A binder for CyaY, one mutant at a time

The target is CyaY, an iron-sulfur cluster assembly protein from Gammaproteobacteria and the bacterial relative of frataxin.

Target sequence, which may be one domain of the protein: MNNAEYIEIAEALYEVIEDTLDNWSEPNGVALDYENASGVLTIDCEDTNTQVIISRQQATHQIWVAAKSGGFHLVHDDKVWRCTKTDETLGELLSRTCTEQSSADVSFHHVDNVMDD
Starting binder, a 93-residue minibinder: SRRRKKIVLQAKSKEELKERLEKIAKEKKDSLKLVVIFIDEEEKIIAALLNAKIKGKGYVSLNLVFDEDVSEELKSEIESMINKFIEKIKKLN

In silico complex, binder last:
Amino acid sequence: MNNAEYIEIAEALYEVIEDTLDNWSEPNGVALDYENASGVLTIDCEDTNTQVIISRQQATHQIWVAAKSGGFHLVHDDKVWRCTKTDETLGELLSRTCTEQSSADVSFHHVDNVMDD
Amino acid sequence: SRRRKKIVLQAKSKEELKERLEKIAKEKKDSLKLVVIFIDEEEKIIAALLNAKIKGKGYVSLNLVFDEDVSEELKSEIESMINKFIEKIKKLN
């Protein structure tokens, strides 16, 4: 994977994550807000006053996730982003961490289907 | 009247981090939400989330999240740099 390919894939991923958050917050009335600044996406879990942070790591072609449970590196395997430590997909990891840090069951499974656009 | 603005800072050296923190500290501000992403030579990451109200009685909240195997020495150095930055912005206000 070259840098141009990484940027394209990461941008598409962020669009799906943000769409998931937009569709989640509106119908559920849950305070799960987010802000994207310079490729760092902060999800504010207002019920617990905690955050989940998603950061682009272009030098290594990785995604990094910071949650209350720790830091996680993900690599793209031509299909999904997969955590090097836990073997979870990004959809599974975000679903787990955001559910753990909120008052509701949150699903990010659509982020694992970005290439199916 | 002044809106809290999130600032994101990613740095790959302590010298870069120090310089960028000093630049942010030059402006007077009522509050600050800062995310620092520090990446060491082994691509290990420390994230620091700073949430501060500078005016009045104020408050500071600093949370660190880090990769496994980041040394205690590096964690302490990064935390110390951020604490010095906080003291500087308090003095300017």
């Amino acid at each position: 994977m070259n840098n141009a390919e990484y940027i394209e894939i990461a941008e598409a991923l962020y669009e799906v994550i943000e769409d998931t958050l937009d569709n989640w917050s509106e119908p559920n009335g849950v305070a799960l807000d987010y802000e994207n600044a310079s490729g760092v996406l902060t999800i504010d879990c207002e019920d617990t006053n905690t955050q989940v942070i998603i950061s682009r790591q272009q030098a290594t072609h990785q995604i990094w996730v910071a949650a209350k449970s720790g830091g996680f590196h993900l690599v793209h395997d031509d299909k999904v982003w997969r955590c090097t430590k836990t073997d979870e997909t990004l959809g599974e990891l975000l679903s787990r961490t955001c559910t753990e840090q909120s008052s509701a069951d949150v699903s990010f499974h659509h982020v694992d289907n970005v290439m199916d656009d | 009247s002044r809106r809290r603005k999130k600032i994101v800072l990613q740095a790959k050296s302590k010298e870069e981090l120090k310089e960028r923190l000093e630049k942010i500290a030059k402006e007077k501000k009522d509050s600050l939400k800062l995310v620092v992403i520090f990446i060491d030579e082994e691509e290990k990451i420390i994230a620091a989330l700073l949430n501060a109200k500078i005016k009045g009685k104020g408050y500071v909240s600093l949370n660190l999240v880090f990769d496994e195997d980041v040394s205690e020495e590096l964690k302490s150095e990064i935390e110390s740099m951020i604490n010095k930055f906080i003291e500087k912005i308090k003095k300017l206000n």

The site on CyaY is mostly a sheet surface, with a little helix and loop at its edges. It mixes three kinds of chemistry: acidic residues (Glu35 and Asp44), apolar ones (Ala37, Val40, Ile53 and the broad ring of Trp64), and polar ones such as Thr42, Gln51, Gln57, Thr60 and His73. The starting binder covers it mainly with strands. Its Lys6 and Lys33 face the acidic residues, Val8 rests on Ala37 and Val40, Ile45 and Ala47 cover Trp64, and Val65 lies on Ala66 and Gly70. Asp67, in a loop, hydrogen-bonds to Trp64 and His73.

All the structures and binding effects described here come from computation; none has been measured in a laboratory. Each mutant is compared with the current lead, which at first is the starting binder.

1. Problem: The mutant is Val8→Gly/Gln10→Tyr/Ala47→Ser. Val8 and Gln10 share the binder's first strand, where Val8 sits against the target's Ala37 and Val40 and Gln10 only grazes Ser55, Arg56 and Gln57. Ala47, on the third strand, lies against the target's Trp64. What is the expected effect of these substitutions on binding? Solution: They are expected to diminish it severely, so the starting binder remains the lead. The model no longer finds a reliable placement for the binder, which leaves no new contacts to read. A likely contributor is glycine, which has no side chain to offer the apolar Ala37 and Val40.

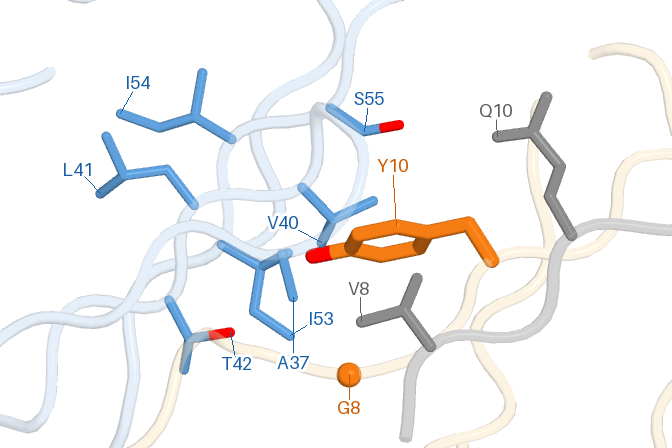
Val8→Gly and Gln10→Tyr laid onto the earlier design's pose near target residues Ala37, Val40 and Ser55, with old side chains in gray, new ones in orange and the target in blue. Each close-up shows one of several predicted models, with close polar atoms joined by dashes; the discussion ignores those that don't recur across predictions.

2. Problem: The mutant is Ile45→Glu/Asp67→Ser. Ile45, on the third strand, covers the target's Gln57, Trp64 and His73. Asp67, in a loop, hydrogen-bonds to Trp64 and His73. Does the pair of substitutions reduce the binder's predicted affinity for the target? Solution: Yes, by a large margin, and the lead is unchanged. The binder shifts on the surface. Glu45 still touches Gln57 and Trp64 but loses His73, while Ser67 rests on His73 without either hydrogen bond. Elsewhere, Val35 reaches Ile53 and Glu68 reaches Lys85. Placing a charge where an apolar side chain had covered Trp64 is probably part of the cost.

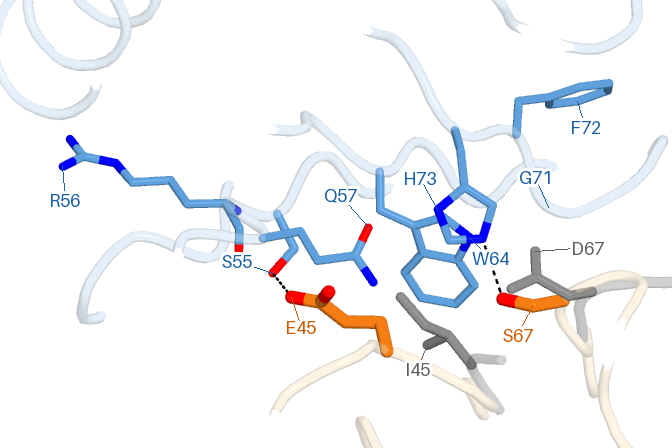
Ile45→Glu and Asp67→Ser beside target residues Gln57, Trp64 and His73.

3. Problem: The mutant is Lys6→Thr/Ile37→Leu. Lys6 sits in a loop, against the target's Glu35 and Thr42, with a hydrogen bond to Thr42. Ile37, on the second strand, makes only slight contact with Ser55 and Gln57. Does predicted binding survive the change intact? Solution: No, it weakens, and the starting binder stays in front. Thr6 now hydrogen-bonds to Glu35 through both its backbone and its side chain, and Leu37 still contributes little. The binder also shifts: Val8 leaves Ala37, Ile45 leaves His73, and Glu43 trades Thr60 for Ala59, while Val35 gains Ile53 and Lys44 gains His73. With contacts both won and lost, the model gives no clear reason for the drop.

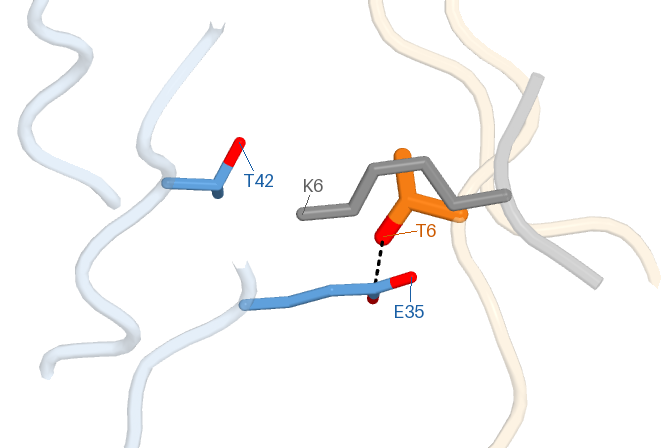
Lys6→Thr facing target residues Glu35 and Thr42.

4. Problem: The mutant is Glu43→Gln/Leu49→Ile. Both residues are on the binder's third strand, Glu43 against the target's Thr60 and Leu49 against Gln51. Is the mutant predicted to bind the target better or worse than the current lead? Solution: Better, so it becomes the new lead, and both substitutions are carried forward. Gln43 keeps its place on Thr60 without the negative charge. Ile49 now rests on Ile53 instead of Gln51. One plausible reason is that an apolar side chain has found an apolar partner, though the two substitutions were not separated.

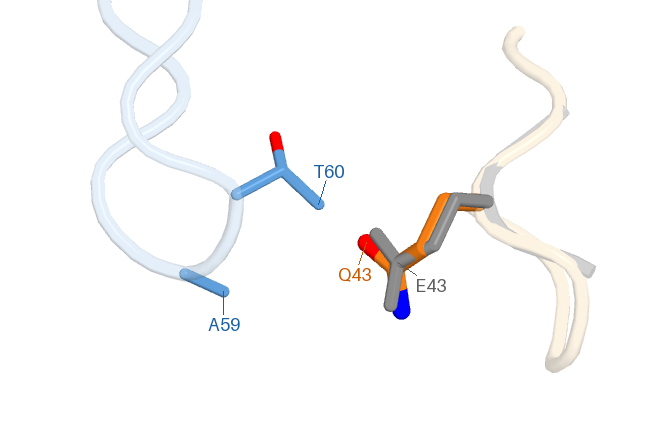
Glu43→Gln beside target residues Ala59 and Thr60.

5. Problem: The mutant is Ile37→Leu/Asp67→Gly. In the current lead, Ile37 on the second strand lightly touches the target's Val40, Ser55 and Gln57. Asp67, in its loop, rests on His73 and hydrogen-bonds to both His73 and Trp64. Is this mutant likely to damage the interface? Solution: Yes, predicted binding suffers badly, and the lead is kept. Leu37 settles more firmly on Val40, but Gly67 only brushes Trp64 and His73. As the binder shifts, Gln43 loses Thr60 and Ile45 loses His73, despite a new salt bridge from Lys6 to Glu35 and new contacts from Glu68 to His73 and Thr84. Glycine has no side chain to replace the hydrogen bonds of Asp67, which probably matters here.

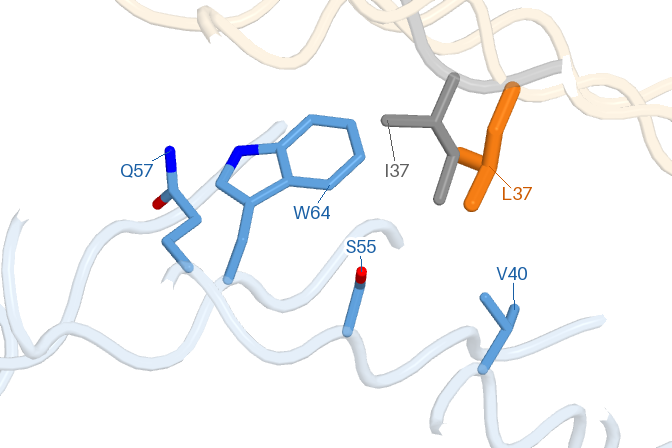
Ile37→Leu among target residues Val40, Ser55, Gln57 and Trp64.

6. Problem: The mutant is Gln10→Tyr/Phe66→Leu. Gln10, on the first strand, skims the target's Ser55 and Gln57. Phe66, on the fourth, skims Gly71. If these were the only differences from the current lead, would predicted binding remain the same? Solution: No, it would decrease, so neither substitution is kept. Yet Tyr10 now lies against Val40, and residue 66 gains a backbone-to-backbone hydrogen bond with Gly71. Both positions appear to gain contact, so the contacts do not explain the loss.

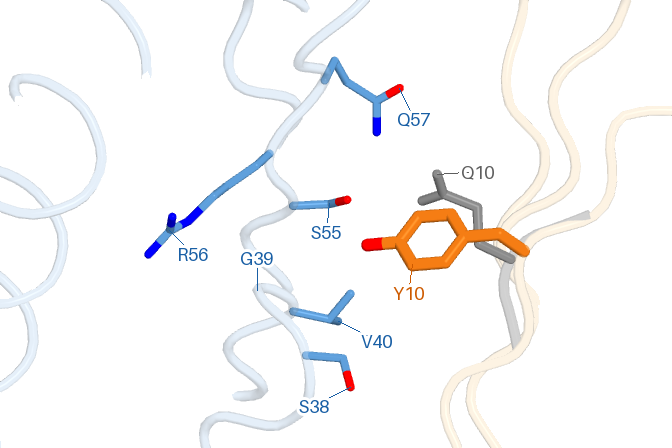
Gln10→Tyr near target residues Val40, Ser55 and Gln57.

7. Problem: The mutant is Arg4→His/Lys6→Tyr/Asn51→Ser. Arg4, in a loop, has no lasting contact with the target. Lys6, in the same loop, rests on the target's Thr42 and hydrogen-bonds to it. Asn51, on the third strand, lightly touches Gln51. What effect on binding should be expected? Solution: A loss of predicted binding, and the lead does not change. Tyr6 looks busy, lying on Thr42 and Asp44, hydrogen-bonding to Asp44, and using its backbone to hydrogen-bond to Glu35. His4 barely reaches Glu35, Ser51 touches nothing steadily, and Gln43 loses Thr60. The losses are small beside what Tyr6 gains, so the reason remains unclear.

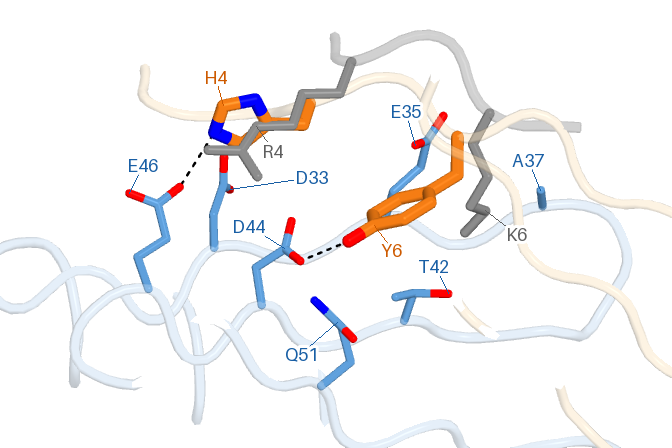
Lys6→Tyr and Arg4→His near target residues Glu35, Thr42 and Asp44.

8. Problem: The mutant is Ile45→Gln/Ala47→Thr/Phe66→Leu. Ile45 and Ala47 are on the third strand, Ile45 over the target's Gln57, Trp64 and His73 and Ala47 over Trp64. Phe66, on the fourth strand, just meets Gly71. Do these substitutions reduce the predicted affinity? Solution: Yes, drastically, and the lead stands. The binder has no dependable position in the model, so its new contacts cannot be described. Setting two polar side chains against Trp64 in place of two apolar ones is a likely part of the problem.

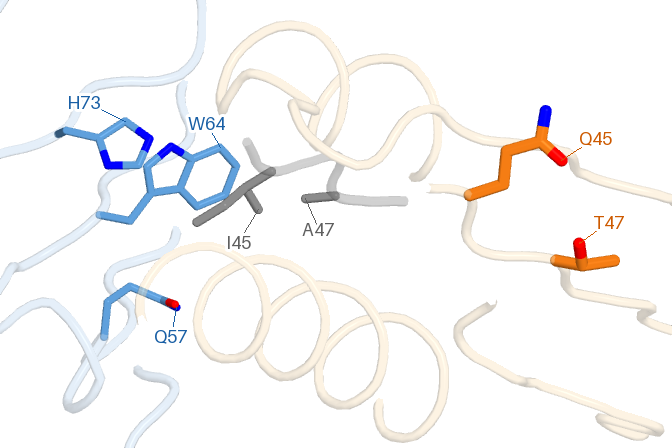
Ile45→Gln and Ala47→Thr laid onto the earlier design's pose over target residues Gln57, Trp64 and His73.

9. Problem: The mutant is Val35→Glu/Gln43→His. Val35, on the second strand, sits against the target's Ile53. Gln43, on the third, sits against Thr60. Does predicted binding come through intact? Solution: No, it weakens greatly, and the mutant is dropped. Here too the model cannot place the binder with confidence. A charged glutamate is a poor match for the apolar Ile53, which may account for some of the damage. The share due to His43 is unknown.

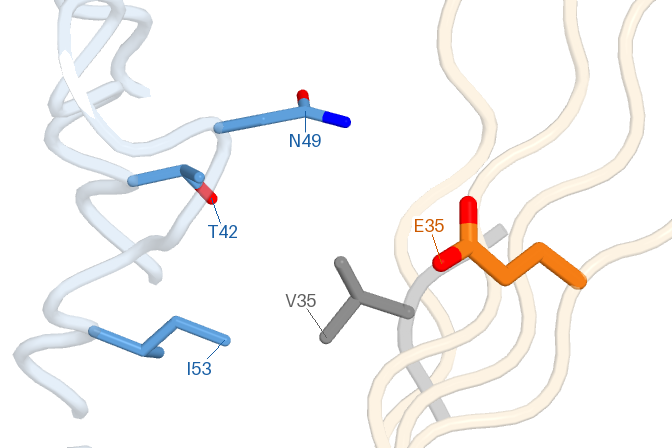
Val35→Glu laid onto the earlier design's pose near target residues Thr42 and Ile53.

10. Problem: The mutant is Val35→Ile/Ile45→His/Val65→Leu. Val35 lies on the target's Ile53, Ile45 on Gln57, Trp64 and His73, and Val65, on the fourth strand, on Ala66 and Gly70. Does this mutant bind the target better or worse than the current lead? Solution: Neither; predicted binding looks about equal, and the lead is retained. Ile35 moves to Thr42, while Leu65 keeps Ala66 and reaches Ile53 but gives up Gly70. His45 holds all three of its neighbors and adds a hydrogen bond to Gln57. Lys6 leaves Thr42, and both Lys6 and Lys33 form salt bridges with Glu35. Gains and losses may simply offset each other.

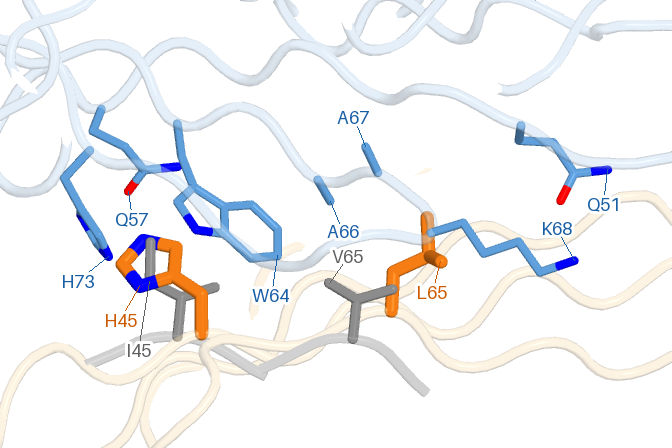
Val65→Leu and Ile45→His around target residues Gln57, Trp64, Ala66 and His73.

11. Problem: The mutant is Ile37→Val/Gln43→Phe/Val65→Pro. Ile37 makes light contact with the target's Val40, Ser55 and Gln57, Gln43 rests on Thr60, and Val65 covers Ala66 and Gly70. Would these substitutions harm the interface? Solution: Yes, the predicted harm is large, and the lead holds its place. The model offers no trustworthy arrangement of the two proteins. Proline is a likely culprit, since it lacks the backbone N–H that strands use for pairing, but the other two changes cannot be cleared.

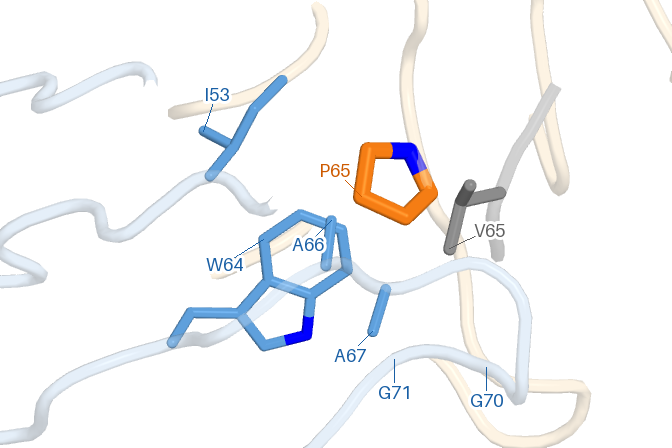
Val65→Pro laid onto the earlier design's pose near target residues Ile53, Ala66 and Gly70.

12. Problem: The mutant is Arg4→Ser/Lys6→Val/Ile45→Val. Arg4 has no steady partner on the target. Lys6, in the same loop, rests on Thr42 and hydrogen-bonds to it. Ile45, on the third strand, covers Gln57, Trp64 and His73. With only these differences from the current lead, would predicted binding stay the same? Solution: No, it would increase, so this mutant becomes the new lead and passes on all three substitutions. Val6 lies against Glu35 and hydrogen-bonds to it through its backbone. Val45 keeps only Trp64, Ser4 still has no steady partner, and Lys33 forms a salt bridge with Asp44. That ion pair may help, but the contacts do not show which substitution matters most.

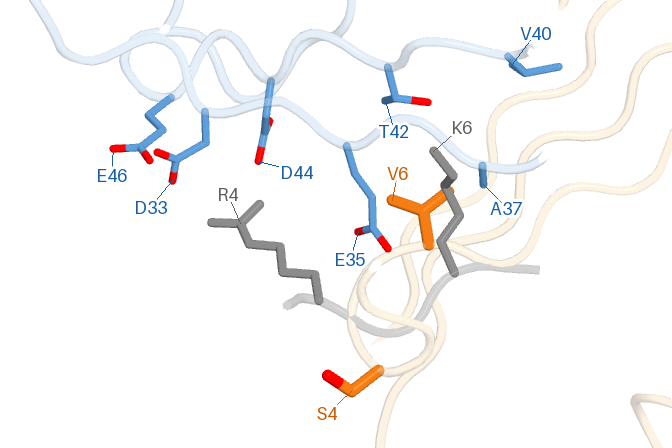
Lys6→Val and Arg4→Ser near target residues Glu35, Thr42 and Asp44.

13. Problem: The mutant is Lys33→Leu/Ile37→Phe/Val45→Ile. Lys33, on the second strand, forms a salt bridge with the target's Asp44. Ile37, on the same strand, lightly touches Val40, Ser55, Gln57 and Trp64. Val45 rests on Trp64. What is the likely effect on binding? Solution: A steep predicted loss, and the lead is untouched. Phe37 packs more fully on Val40, Ser55 and Trp64, and Ile45 regains Gln57 and His73. However, Leu33 now sits on Gln51, and Val8 loses Ala37. An uncharged leucine cannot pair with Asp44, which is the most direct explanation on offer.

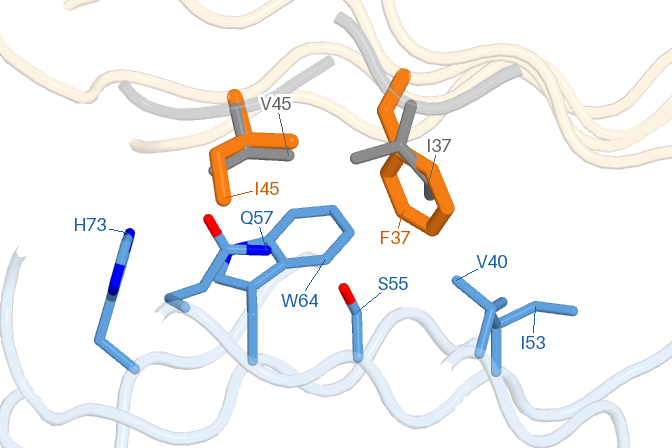
Ile37→Phe and Val45→Ile among target residues Val40, Ser55, Gln57, Trp64 and His73.

14. Problem: The mutant is Arg2→Lys/Lys33→Glu/Glu68→Asp. Arg2, in a loop, has no steady contact. Lys33 forms a salt bridge with the target's Asp44, and Glu68, in another loop, forms one with Lys85. Is the binder's affinity reduced? Solution: Yes, the predicted drop is large, and the lead remains. Asp68 preserves the salt bridge to Lys85, and Lys2 is as idle as Arg2 was. Glu33, though, now sits close to Asp44, and Gln43 loses Thr60, while Asn63 gains a hydrogen bond to Gln51. Repulsion between two negative charges is the likeliest reason.

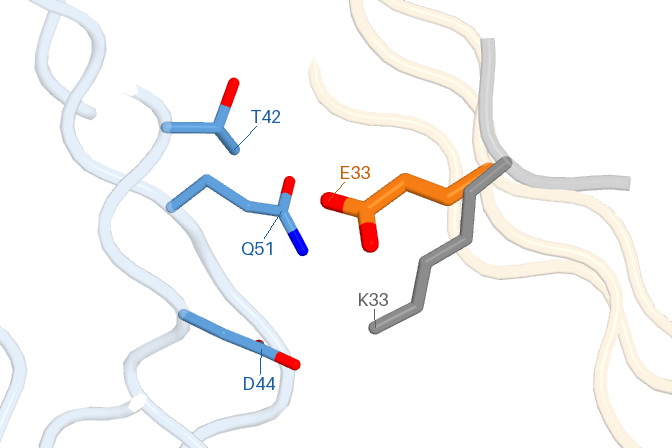
Lys33→Glu close to target residue Asp44, with Thr42 and Gln51 nearby.

15. Problem: The mutant is Ser1→Met/Val8→Ile/Ile37→Arg. Ser1, in a loop, has no steady partner. Val8 sits on the target's Ala37 and Val40, and Ile37 lightly touches Val40, Ser55, Gln57 and Trp64. Does predicted binding hold up? Solution: No, it falls sharply, and nothing is carried forward. Ile8 keeps both of Val8's neighbors, and Met1 adds nothing steady. Arg37 hydrogen-bonds to Ser55 and to the backbone of Arg56, but Asp67 loses its hydrogen bond to Trp64. That lost bond may be part of the cost.

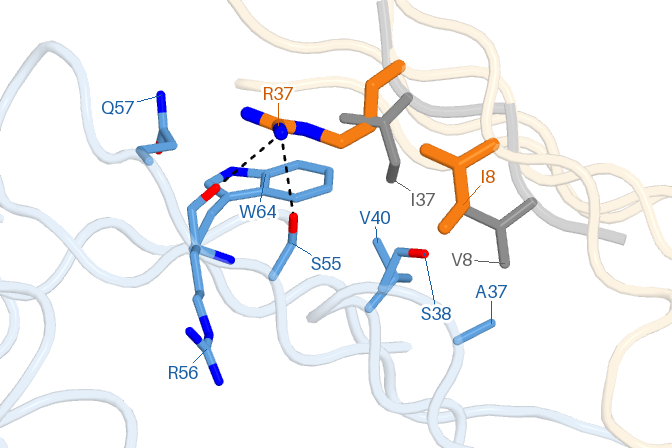
Ile37→Arg and Val8→Ile near target residues Ala37, Val40, Ser55 and Arg56.

16. Problem: The mutant is Val8→Ile/Gln10→Lys/Phe66→Asp. Val8 again covers the target's Ala37 and Val40. Gln10 now rests on Val40, and its side chain hydrogen-bonds to the backbone of Ser38. Phe66 grazes Trp64 and Gly71. Is this mutant better or worse than the current lead? Solution: Worse, by prediction, so the lead stays. Ile8 sits as Val8 did, Lys10 switches its hydrogen bonds to Ser55 and the backbone of Arg56, and Asp66 barely meets Gly71. Arg3 gains a salt bridge with Glu46 as Glu68 loses the one with Lys85. With one ion pair exchanged for another, the cause stays open.

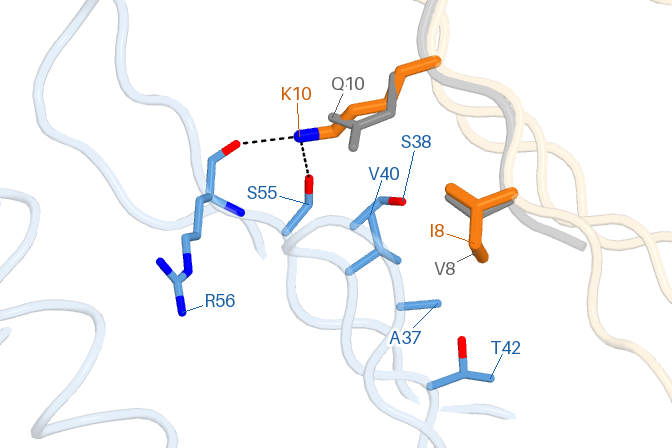
Gln10→Lys and Val8→Ile near target residues Ala37, Ser38, Val40, Ser55 and Arg56.

The best design overall is the mutant from trial 12, which carries Arg4→Ser/Lys6→Val/Glu43→Gln/Ile45→Val/Leu49→Ile relative to the start and is predicted to bind far better: SRRSKVIVLQAKSKEELKERLEKIAKEKKDSLKLVVIFIDEEQKVIAAILNAKIKGKGYVSLNLVFDEDVSEELKSEIESMINKFIEKIKKLN

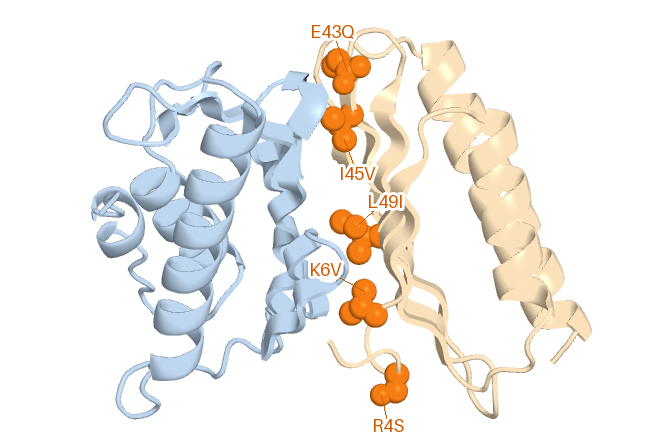
The whole final complex, with the target in pale blue, the binder in pale orange, and the side chains that differ from the start as orange spheres.

What does this target want from a binder? Substitutions were always tested in groups, so these lessons are what the predictions favor, not proven rules.

Over Trp64, the predictions favor small apolar side chains: valine at 45 and alanine at 47. Glutamate or glutamine at 45, and serine or threonine at 47, appear only in mutants that lose heavily. Histidine at 45 belongs to a mutant that breaks even, so an aromatic ring may be tolerated there.

Opposite Asp44, keep the positive charge of Lys33; both the neutral and the negative replacement come with large losses. In the loop beside Asp44's neighbor on the surface, Glu35, valine at 6 belongs to a winning mutant, while threonine and tyrosine belong to losing ones despite their added hydrogen bonds.

For the apolar patches, keep valine at 8 against Ala37 and Val40, and valine at 35 and isoleucine at 49 against Ile53. Avoid glycine at 8 and a charge at 35. At 65, valine suits Ala66 and Gly70, leucine may do, and proline is best avoided.

Among the polar positions, keep Asp67 for its hydrogen bonds to Trp64 and His73, since serine and glycine both accompany large losses. Glutamine at 43 suits Thr60 better than the histidine or phenylalanine tried there, as far as grouped changes can show. Gln10, Ile37 and Phe66 are best left alone: every mutant that altered them lost ground, even when the new side chain made more contact. More contact, on this surface, does not reliably mean better predicted binding.